# A nanobody at the helical surface of a DUF7674 protein

The target is a DUF7674 domain-containing protein from the PVC group: MSAWRREALKRLPECKRTIEEVDNPMALWTELLGKCEEAYTTSKEDMIRRFYEFAWWCWKSQSDDVRTAVACAFYEHLPRNPKMRRDLPRRFGRETFEELREVFCYLLSLQEAAEFDREYLEAEREFVRRTWRRAD

The starting nanobody: QVQLQESGGGLVQAGGSLRLSCAASGTTEFIRGMGWYRQAPGKEREFVATILSGGGTDYADSVKGRFTISRDNAKNTVYLQMNSLKPEDTAVYYCAVQLKFGGGTLYWGQGTQVTVSS

In silico complex, binder last:
Amino acid sequence: MSAWRREALKRLPECKRTIEEVDNPMALWTELLGKCEEAYTTSKEDMIRRFYEFAWWCWKSQSDDVRTAVACAFYEHLPRNPKMRRDLPRRFGRETFEELREVFCYLLSLQEAAEFDREYLEAEREFVRRTWRRAD
Amino acid sequence: QVQLQESGGGLVQAGGSLRLSCAASGTTEFIRGMGWYRQAPGKEREFVATILSGGGTDYADSVKGRFTISRDNAKNTVYLQMNSLKPEDTAVYYCAVQLKFGGGTLYWGQGTQVTVSS
């Protein structure tokens, strides 16, 4: 069993059938994007977290196929889903965004990319400004 | 997937000191920050202190200058040094962790009792 399949089954047991049926990392992430969008629609916070944790594991992979799959079939599509786009600053923060910026913007026009970049940094600053527990 | 273990609570006289510890285990590579809350009987849980993975710290006004939060990065352990303790500091102290990708959600320890007698 491939390392990416083992890791997917461990982190996303709810997607077991999908994970077992796909033949390669690109097919995996093509299906998992849809599952992640469903998780947003049904407000499954823990599952959303685990999608992003698995995506990050794939992005840091030594395997070019695994890294290319998560970039092309997952990360590149996130800014075009309005609900997910608004949520990214809370999930990724500044450092991770800087590493993924070019991938997030790959499918965007120059104008769209500039707007997304500005929106992201403003929202991320607001999150940091609140301090992580000041709402008590 | 992250588990927190608090220790160091106990009974101490006013003016005394205690040091609380919180060790994180499990999938600790995603820890974005750790901190402490406390809850006195009949009151709401309140923020005490936090330390972020980049080293930034923050404190509640009621403990500034008396409490110090620190971290041992190698052990995924945070400490709360509590000096000049007052009866008002009596509470159950909870460790909390914020995970990367978790959208601000906190995961809680089981708590450790601190009792400050006059």
């Amino acid at each position: 069993m491939s390392a990416w399949r083992r890791e997917a089954l461990k982190r996303l047991p709810e997607c077991k059938r999908t994970i077992e049926e796909v033949d390669n990392p690109m097919a995996l992430w093509t299906e998992l994007l849809g599952k992640c969008e469903e998780a947003y629609t049904t407000s499954k916070e823990d599952m959303i977290r685990r999608f992003y944790e698995f995506a990050w594991w794939c992005w840091k992979s030594q395997s070019d196929d695994v890294r290319t799959a998560v970039a092309c079939a997952f990360y590149e599509h996130l800014p075009r889903n309005p609900k997910m786009r608004r949520d990214l600053p809370r999930r990724f923060g500044r450092e991770t965004f800087e590493e993924l910026r070019e991938v997030f913007c790959y499918l965007l026009s120059l104008q769209e990319a500039a707007e997304f970049d500005r929106e992201y940094l403003e929202a991320e600053r607001e999150f940091v400004r609140r301090t992580w527990r000041r709402a008590d | 997937q992250v588990q927190l273990q608090e220790s160091g609570g106990g009974l101490v006289q006013a003016g005394g000191s205690l040091r609380l510890s919180c060790a994180a285990s499990g999938t600790t590579e995603f820890i974005r920050g750790m901190g402490w809350y406390r809850q006195a009987p009949g009151k709401e849980r309140e923020f005490v202190a936090t330390i972020l993975s980049g080293g930034g710290t923050d404190y509640a006004d009621s403990v500034k200058g008396r409490f110090t939060i620190s971290r041992d990065n190698a052990k995924n352990t945070v400490y709360l040094q509590m000096n000049s303790l007052k009866p008002e500091d009596t509470a159950v102290y909870y460790c909390a962790v914020q995970l990367k990708f978790g959208g601000g959600t906190l995961y809680w320890g089981q708590g450790t009792q601190v009792t400050v007698s006059s």

The site is largely helical. The nanobody's Phe101, in CDR3, lies among the target's Tyr52, Glu53, Trp56 and Phe92, while its Thr50, Leu52, Gln98 and Leu106 gather around the target's Trp132. Numbering runs sequentially along each chain and follows no antibody scheme.

All structures and binding effects here come from computation, and none has been measured. Each step mutates the incumbent, the best nanobody so far, and is judged against it.

## The CDR3 tip and nearby CDR1

Step 1 changes phenylalanine 101 to tryptophan. Besides resting among the target's aromatic residues, Phe101 hydrogen-bonds through its backbone to the target's Arg91. Taken alone, this variant may well bind more tightly in the model, and it becomes the incumbent. Trp101 keeps those contacts and also packs against the target's Arg91 and Thr96, while the binder's Arg32 and Leu52 pick up new partners. In this setting, the larger ring probably helps by covering more of the pocket.

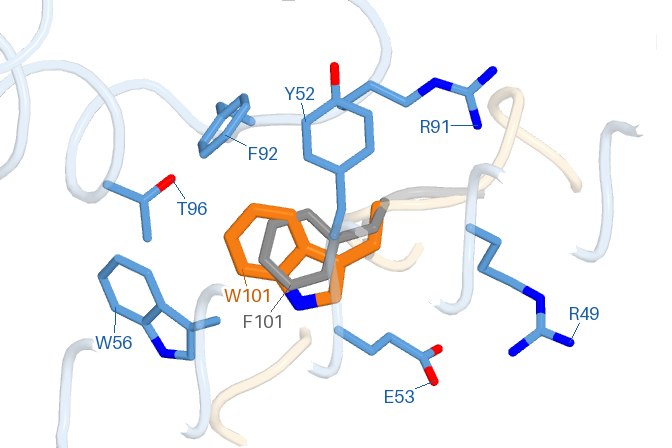
Phenylalanine 101 to tryptophan near the target's Tyr52, Trp56 and Phe92, with the old side chain gray, the new one orange and target residues blue. Only one of the repeated predictions is pictured each time, with dashes for its possible hydrogen bonds; the description keeps to bonds found in a majority of the models.

Step 2 combines glycine 33 to asparagine with glycine 102 to serine. Gly33, in CDR1, grazes the target's Trp132, and the backbone of Gly102 hydrogen-bonds to its Arg91. The predicted binding verdict is much worse, and the pair is dropped. No reliable binding arrangement emerges. Glycine fits spaces and backbone bends that other residues cannot, so either change could be responsible.

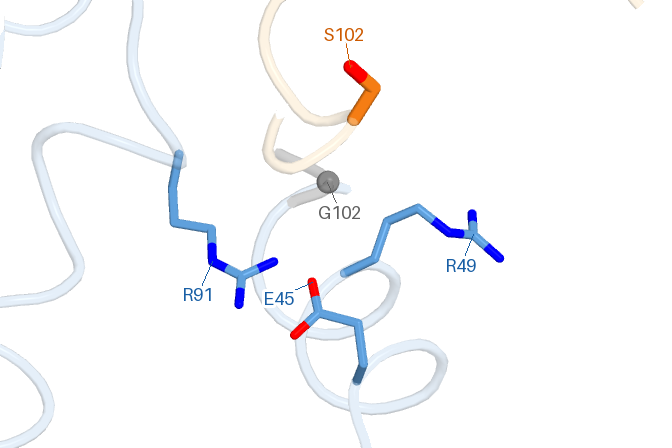
Glycine 102 to serine, overlaid on the incumbent's pose, near the target's Glu45, Arg49 and Arg91.

Step 3 pairs glycine 33 to alanine with leucine 106 to phenylalanine. Gly33 lies at the edge of the target's Trp132, and Leu106, in CDR3, rests on Thr131 and Trp132. Our model suggests that the pair severely hinders recognition, so the incumbent stays. The variant cannot be placed with confidence. Added bulk may crowd Trp132, though from which side is unclear.

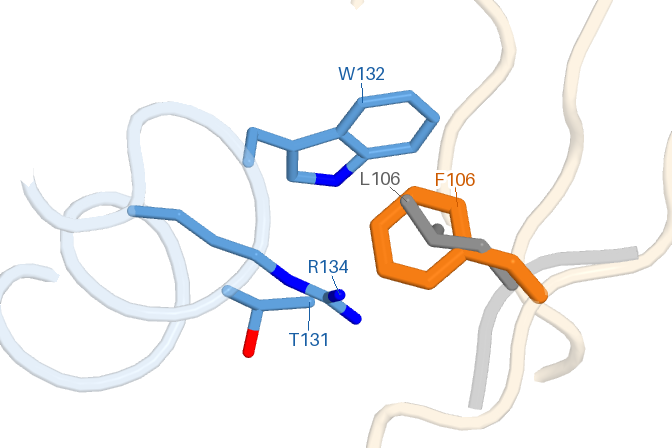
Leucine 106 to phenylalanine, overlaid on the incumbent's pose, beside the target's Thr131 and Trp132.

## CDR1 and CDR2 between Pro89 and Val128

Step 4 changes glycine 54 to aspartate in CDR2, where the glycine just reaches the target's Glu95. In this model, the mutation appears to leave the nanobody worse at binding, and it is not kept. Its pose is uncertain, but repulsion between neighbouring carboxylates is a plausible cause.

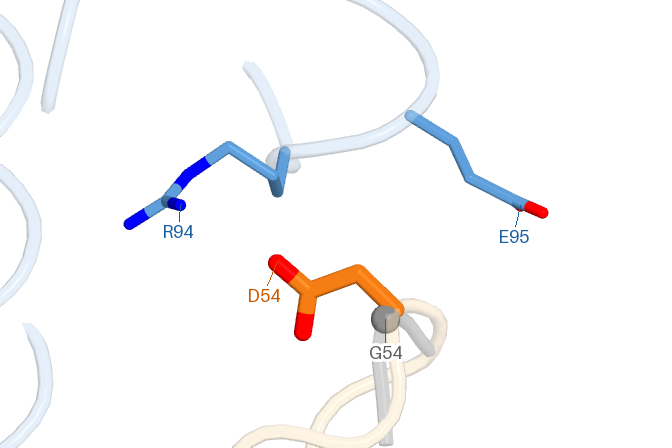
Glycine 54 to aspartate near the target's Arg94 and Glu95.

Step 5 changes arginine 32 to lysine. This CDR1 arginine hydrogen-bonds to the backbone of the target's Pro89 and Arg90 and lies against Gly93 and Phe127. On its own, the lysine variant is expected to bind less tightly, and Arg32 stays. Lysine keeps the hydrogen bonds and adds contact with Phe92, but no longer reaches Phe127, and the binder's Phe30 loses the target's Glu53. Charge alone seems insufficient: arginine's longer reach and flat guanidinium group probably bridge this region better.

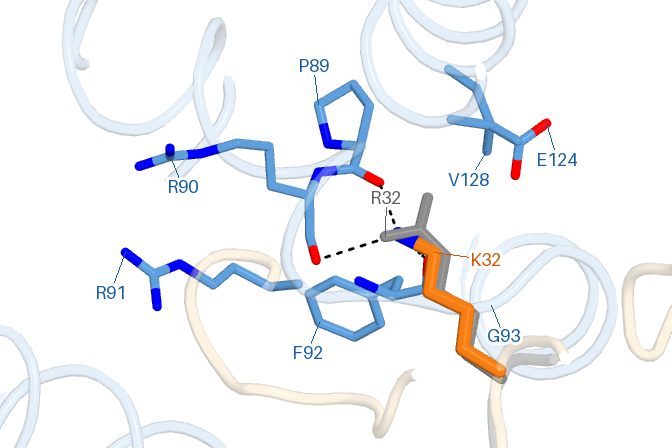
Arginine 32 to lysine beside the target's Pro89, Arg90, Phe92 and Gly93.

Step 6 changes leucine 52 to lysine in CDR2, where the leucine sits against the target's Val128. The computed verdict on binding is sharply worse, and leucine is retained. The model settles on no convincing complex. Lysine presumably spoils a snug nonpolar contact and brings a charge that is costly to shield from water.

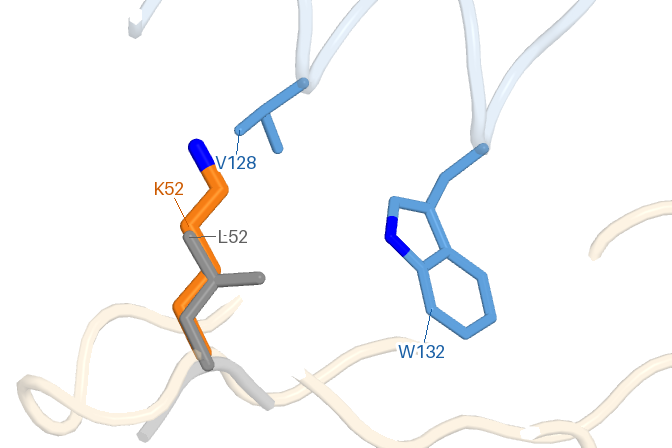
Leucine 52 to lysine, overlaid on the incumbent's pose, near the target's Val128 and Trp132.

## The CDR3 glycines and the Trp132 face

Step 7 changes glycine 102 to tryptophan, at the backbone contact with the target's Arg91. Our model suggests that this greatly hinders recognition, and the mutation is set aside. With no trustworthy pose to inspect, the likely explanation is that a loop running so close to the target has no room for an indole ring.

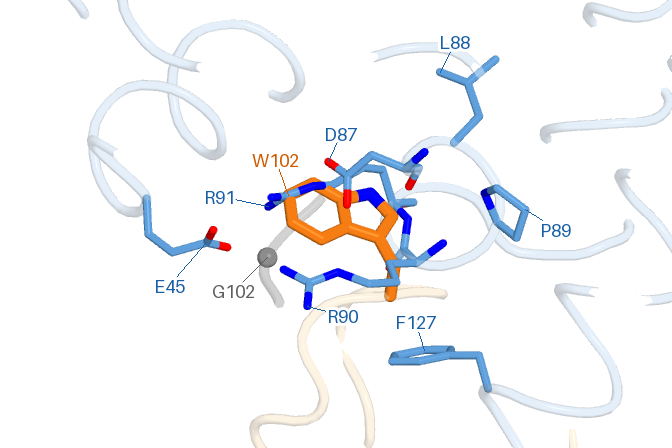
Glycine 102 to tryptophan, overlaid on the incumbent's pose, near the target's Glu45, Arg90 and Arg91.

Step 8 joins threonine 50 to alanine with leucine 106 to tyrosine. Both original residues lean on the target's Trp132, Thr50 from CDR2, and Leu106 also touches Thr131. In this model, the pair appears to leave the nanobody far worse at binding, so neither is kept. The pose is unresolved. Both variants with a ring at 106 have fared badly, but each carries another mutation, and trimming Thr50 could itself be costly.

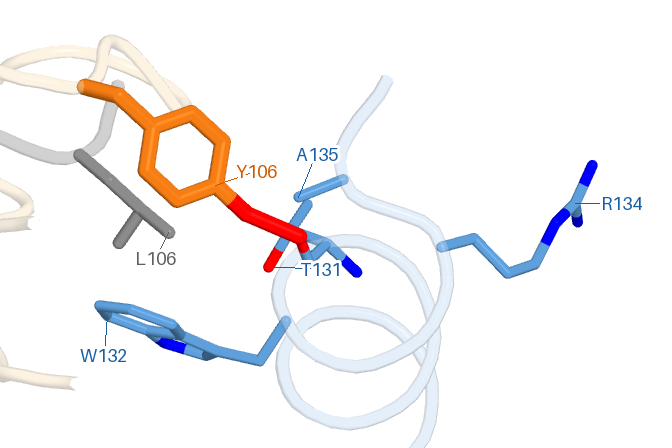
Leucine 106 to tyrosine beside the target's Thr131, Trp132 and Arg134.

Step 9 combines glycine 103 to serine with leucine 106 to lysine. The backbone of Gly103 hydrogen-bonds to the target's Glu45, while Leu106 covers Thr131 and Trp132. Taken as a whole, the variant may well bind more tightly in the model, and both mutations enter the incumbent. Ser103 keeps the Glu45 bond. Lys106 still lies on Trp132, hydrogen-bonds to the Thr131 backbone and forms a salt bridge with the target's Asp136. The binder's Gln98 and Lys100 also gain hydrogen bonds, to the target's Thr131 and Thr96 respectively. Lysine plausibly suits this edge because its stem packs while its tip finds polar partners, but the credit belongs to the pair.

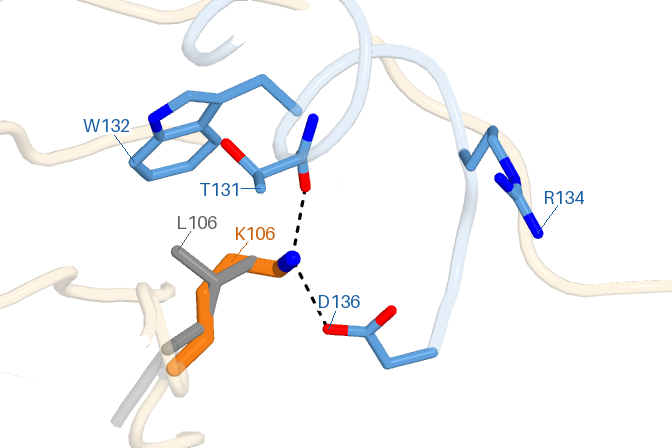
Leucine 106 to lysine among the target's Thr131, Trp132, Arg134 and Asp136.

Step 10 changes glycine 35 to glutamate, at a CDR1 position that brushes the target's Trp132. The binding verdict, as predicted, is far worse, and Gly35 remains. No dependable complex results. The glycine may leave a hollow for the tryptophan, which a charged side chain would obstruct.

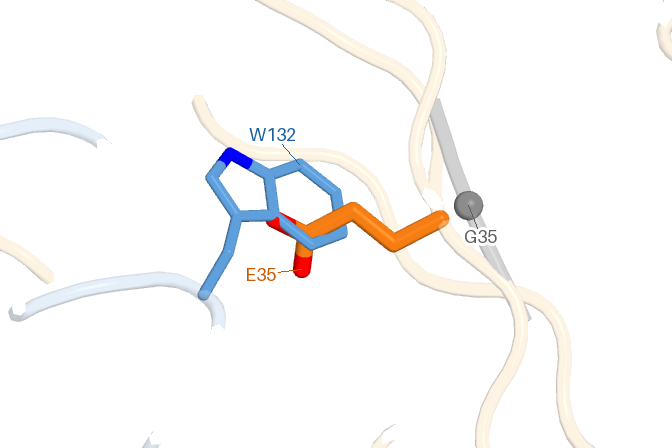
Glycine 35 to glutamate, overlaid on the incumbent's pose, beside the target's Trp132.

Step 11 changes glycine 104 to tyrosine, where CDR3 lightly touches the target's Phe127. Our model suggests that the mutation strongly hinders recognition, and it is discarded. The nanobody's placement becomes uncertain. Although two rings could in principle pack together, the loop may depend on glycine's small size or flexibility.

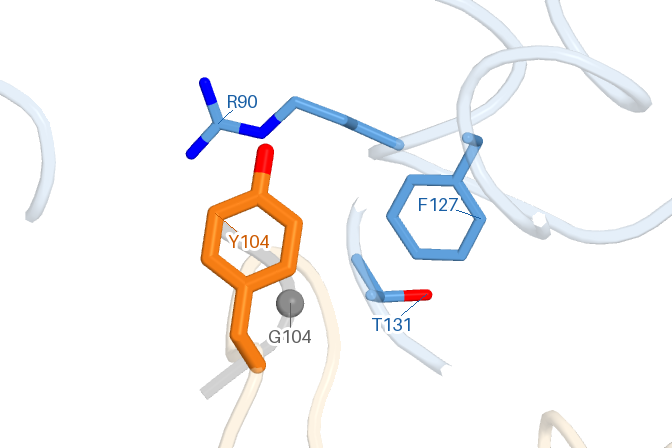
Glycine 104 to tyrosine near the target's Arg90, Phe127 and Thr131.

Step 12 pairs valine 97 to threonine with glycine 104 to arginine. These CDR3 residues make glancing contact with the target's Trp132 and Phe127, respectively. In this model, the pair appears to leave binding much poorer, and the incumbent stands. No clear pose is found. The result fits a need for glycine at 104, although a new hydroxyl at 97 may contribute.

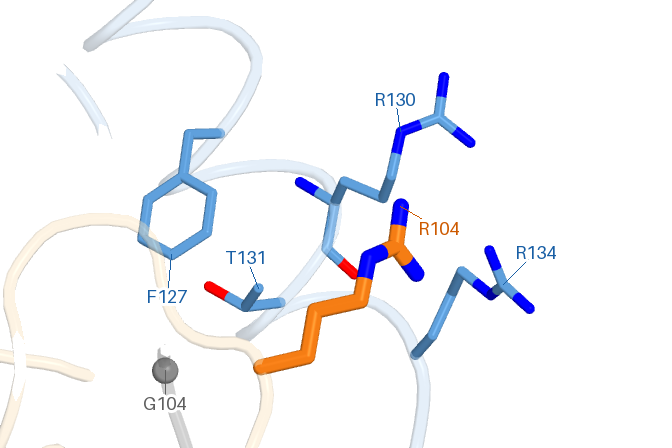
Glycine 104 to arginine, overlaid on the incumbent's pose, near the target's Phe127, Arg130 and Thr131.

## Around Arg91 and Arg133

Step 13 changes arginine 32 to tryptophan. The arginine now hydrogen-bonds to the backbone of the target's Pro89, Arg90 and Phe92 and rests on Phe127. Taken alone, this variant is predicted to bind far less tightly, and it goes no further. The model offers no firm pose. Tryptophan is flat, but it probably cannot reproduce arginine's spread of hydrogen bond donors.

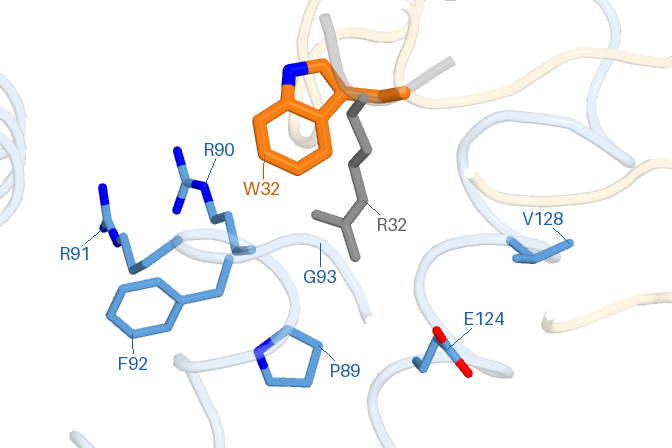
Arginine 32 to tryptophan near the target's Pro89, Arg90, Phe92 and Glu124.

Step 14 changes tryptophan 101 to methionine, in the pocket formed by the target's Tyr52, Glu53, Trp56, Arg91, Phe92 and Thr96. The modelled binding verdict is much worse, so Trp101 is kept. The complex is poorly defined. Methionine is hydrophobic, but this aromatic lining seems to want the rigid face of a ring.

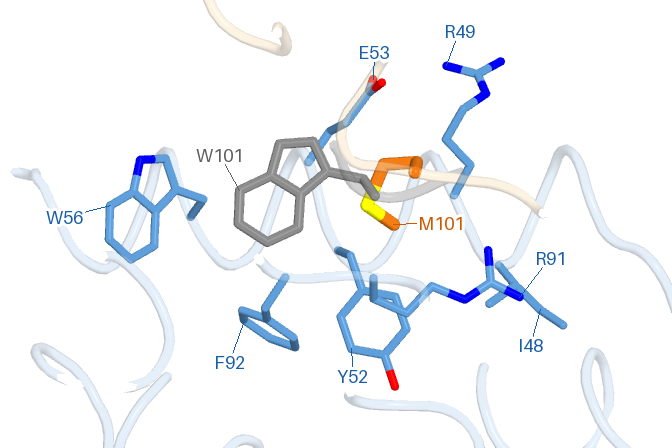
Tryptophan 101 to methionine, overlaid on the incumbent's pose, among the target's Tyr52, Trp56 and Phe92.

Step 15 combines aspartate 58 to glycine with alanine 96 to aspartate. Asp58, in CDR2, forms a salt bridge with the target's Arg133, and Ala96, in CDR3, touches its Trp132. Our model suggests that the pair badly hinders recognition, and both are rejected. No credible pose remains. Removing the salt bridge or pressing a charge against the indole could each explain this.

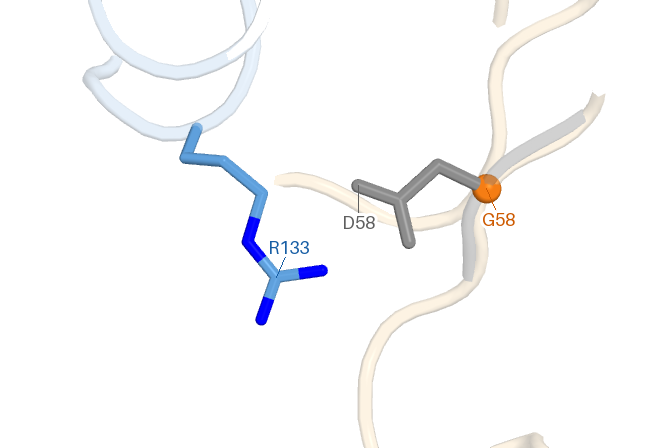
Aspartate 58 to glycine, overlaid on the incumbent's pose, beside the target's Arg133.

Step 16 pairs leucine 52 to valine with glycine 104 to leucine. Leu52 contacts the target's Val128, and Gly104 skims its Phe127. In this model, the pair appears to leave the nanobody far worse at binding, and the incumbent is unchanged. The pose is again doubtful. Valine may fall short of Val128, but every variant with a side chain at 104 has suffered, so its own effect is unknown.

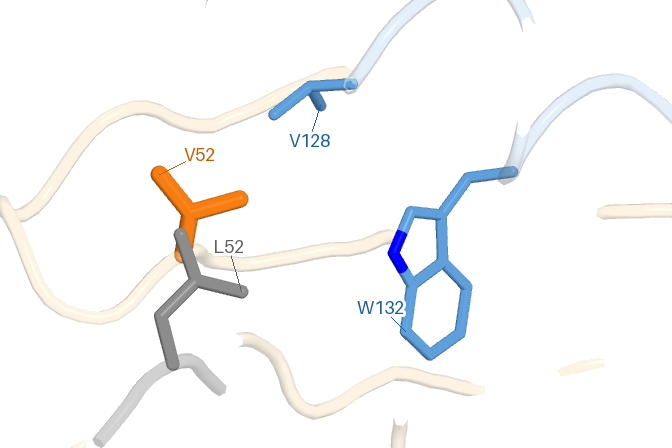
Leucine 52 to valine near the target's Val128 and Trp132.

Step 17 changes glycine 102 to lysine. The glycine now makes only slight contact with the target's Glu45, Arg49, Arg90 and Arg91. By itself, the lysine variant is expected to bind much less tightly, and Gly102 stays. It yields no reliable structure. Nearby arginines could repel lysine, but the earlier tryptophan result points more toward a need for space or backbone freedom.

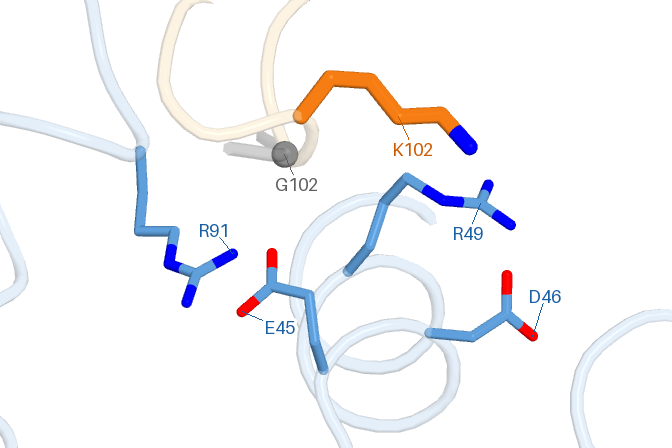
Glycine 102 to lysine, overlaid on the incumbent's pose, near the target's Glu45, Arg49 and Arg91.

Step 18 changes tryptophan 101 to phenylalanine, the starting residue. Trp101 occupies the target's aromatic pocket and extends to Arg91 and Thr96. The predicted binding verdict is greatly improved, and the variant becomes the incumbent. Phe101 gives up packing on Arg91 and Thr96 but keeps the rest, including the backbone bonds. The backbones of Gly102 and Ser103 gain hydrogen bonds to the target's Arg91 and Arg90, respectively, while Lys106 loses its salt bridge and Arg32 its bond to Phe92. With Ser103 and Lys106 present, the smaller ring may let the loop settle closer. The contrast with step 1 suggests that the best ring depends on the surrounding loop.

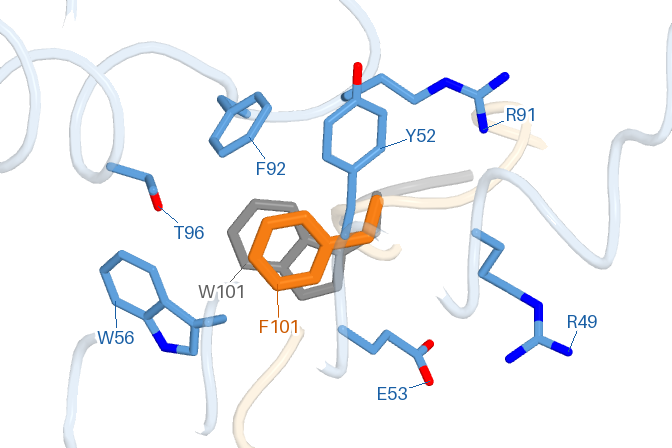
Tryptophan 101 to phenylalanine among the target's Tyr52, Glu53, Trp56 and Phe92.

## The whole interface

The best design overall is the incumbent after step 18: QVQLQESGGGLVQAGGSLRLSCAASGTTEFIRGMGWYRQAPGKEREFVATILSGGGTDYADSVKGRFTISRDNAKNTVYLQMNSLKPEDTAVYYCAVQLKFGSGTKYWGQGTQVTVSS

It differs from the start only by glycine 103 to serine and leucine 106 to lysine. It is predicted to bind far better, with a confidently modelled interface.

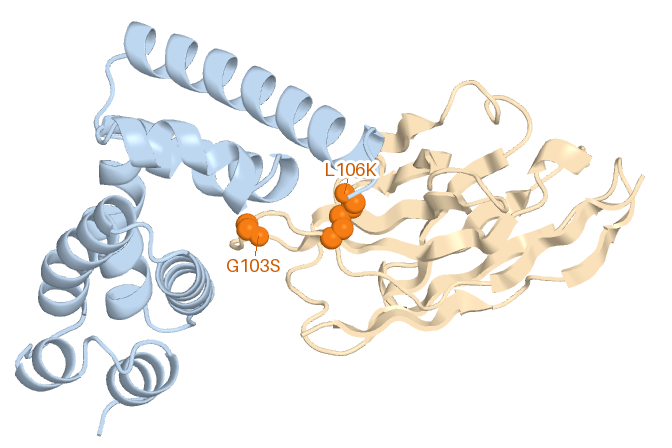
The final complex, with the target pale blue, the nanobody pale orange and side chains that differ from the start as orange spheres.

The predictions favor a binder built around two aromatic contacts. It should put a ring at 101 into the target's Tyr52, Trp56 and Phe92 pocket, preferably phenylalanine when Ser103 and Lys106 accompany it. It should also cradle the target's Trp132, as its Tyr37, Phe47, Thr50, Ala96, Gln98 and Lys106 do here.

Around these contacts, the predictions favor arginine at 32 for the target's Pro89 and Arg90 backbone, Glu124 and Phe127, and leucine at 52 against Val128. Asp58 offers a salt bridge to Arg133, though its value is not tested separately.

They argue against replacing the binder's glycines at 102 and 104, or placing acids at 35 and 54. Side chains at 33, rings at 106 and an acid at 96 are also suspect, on the weaker evidence of paired mutations. A glycine that scarcely touches this target may be what lets the rest of the binder approach.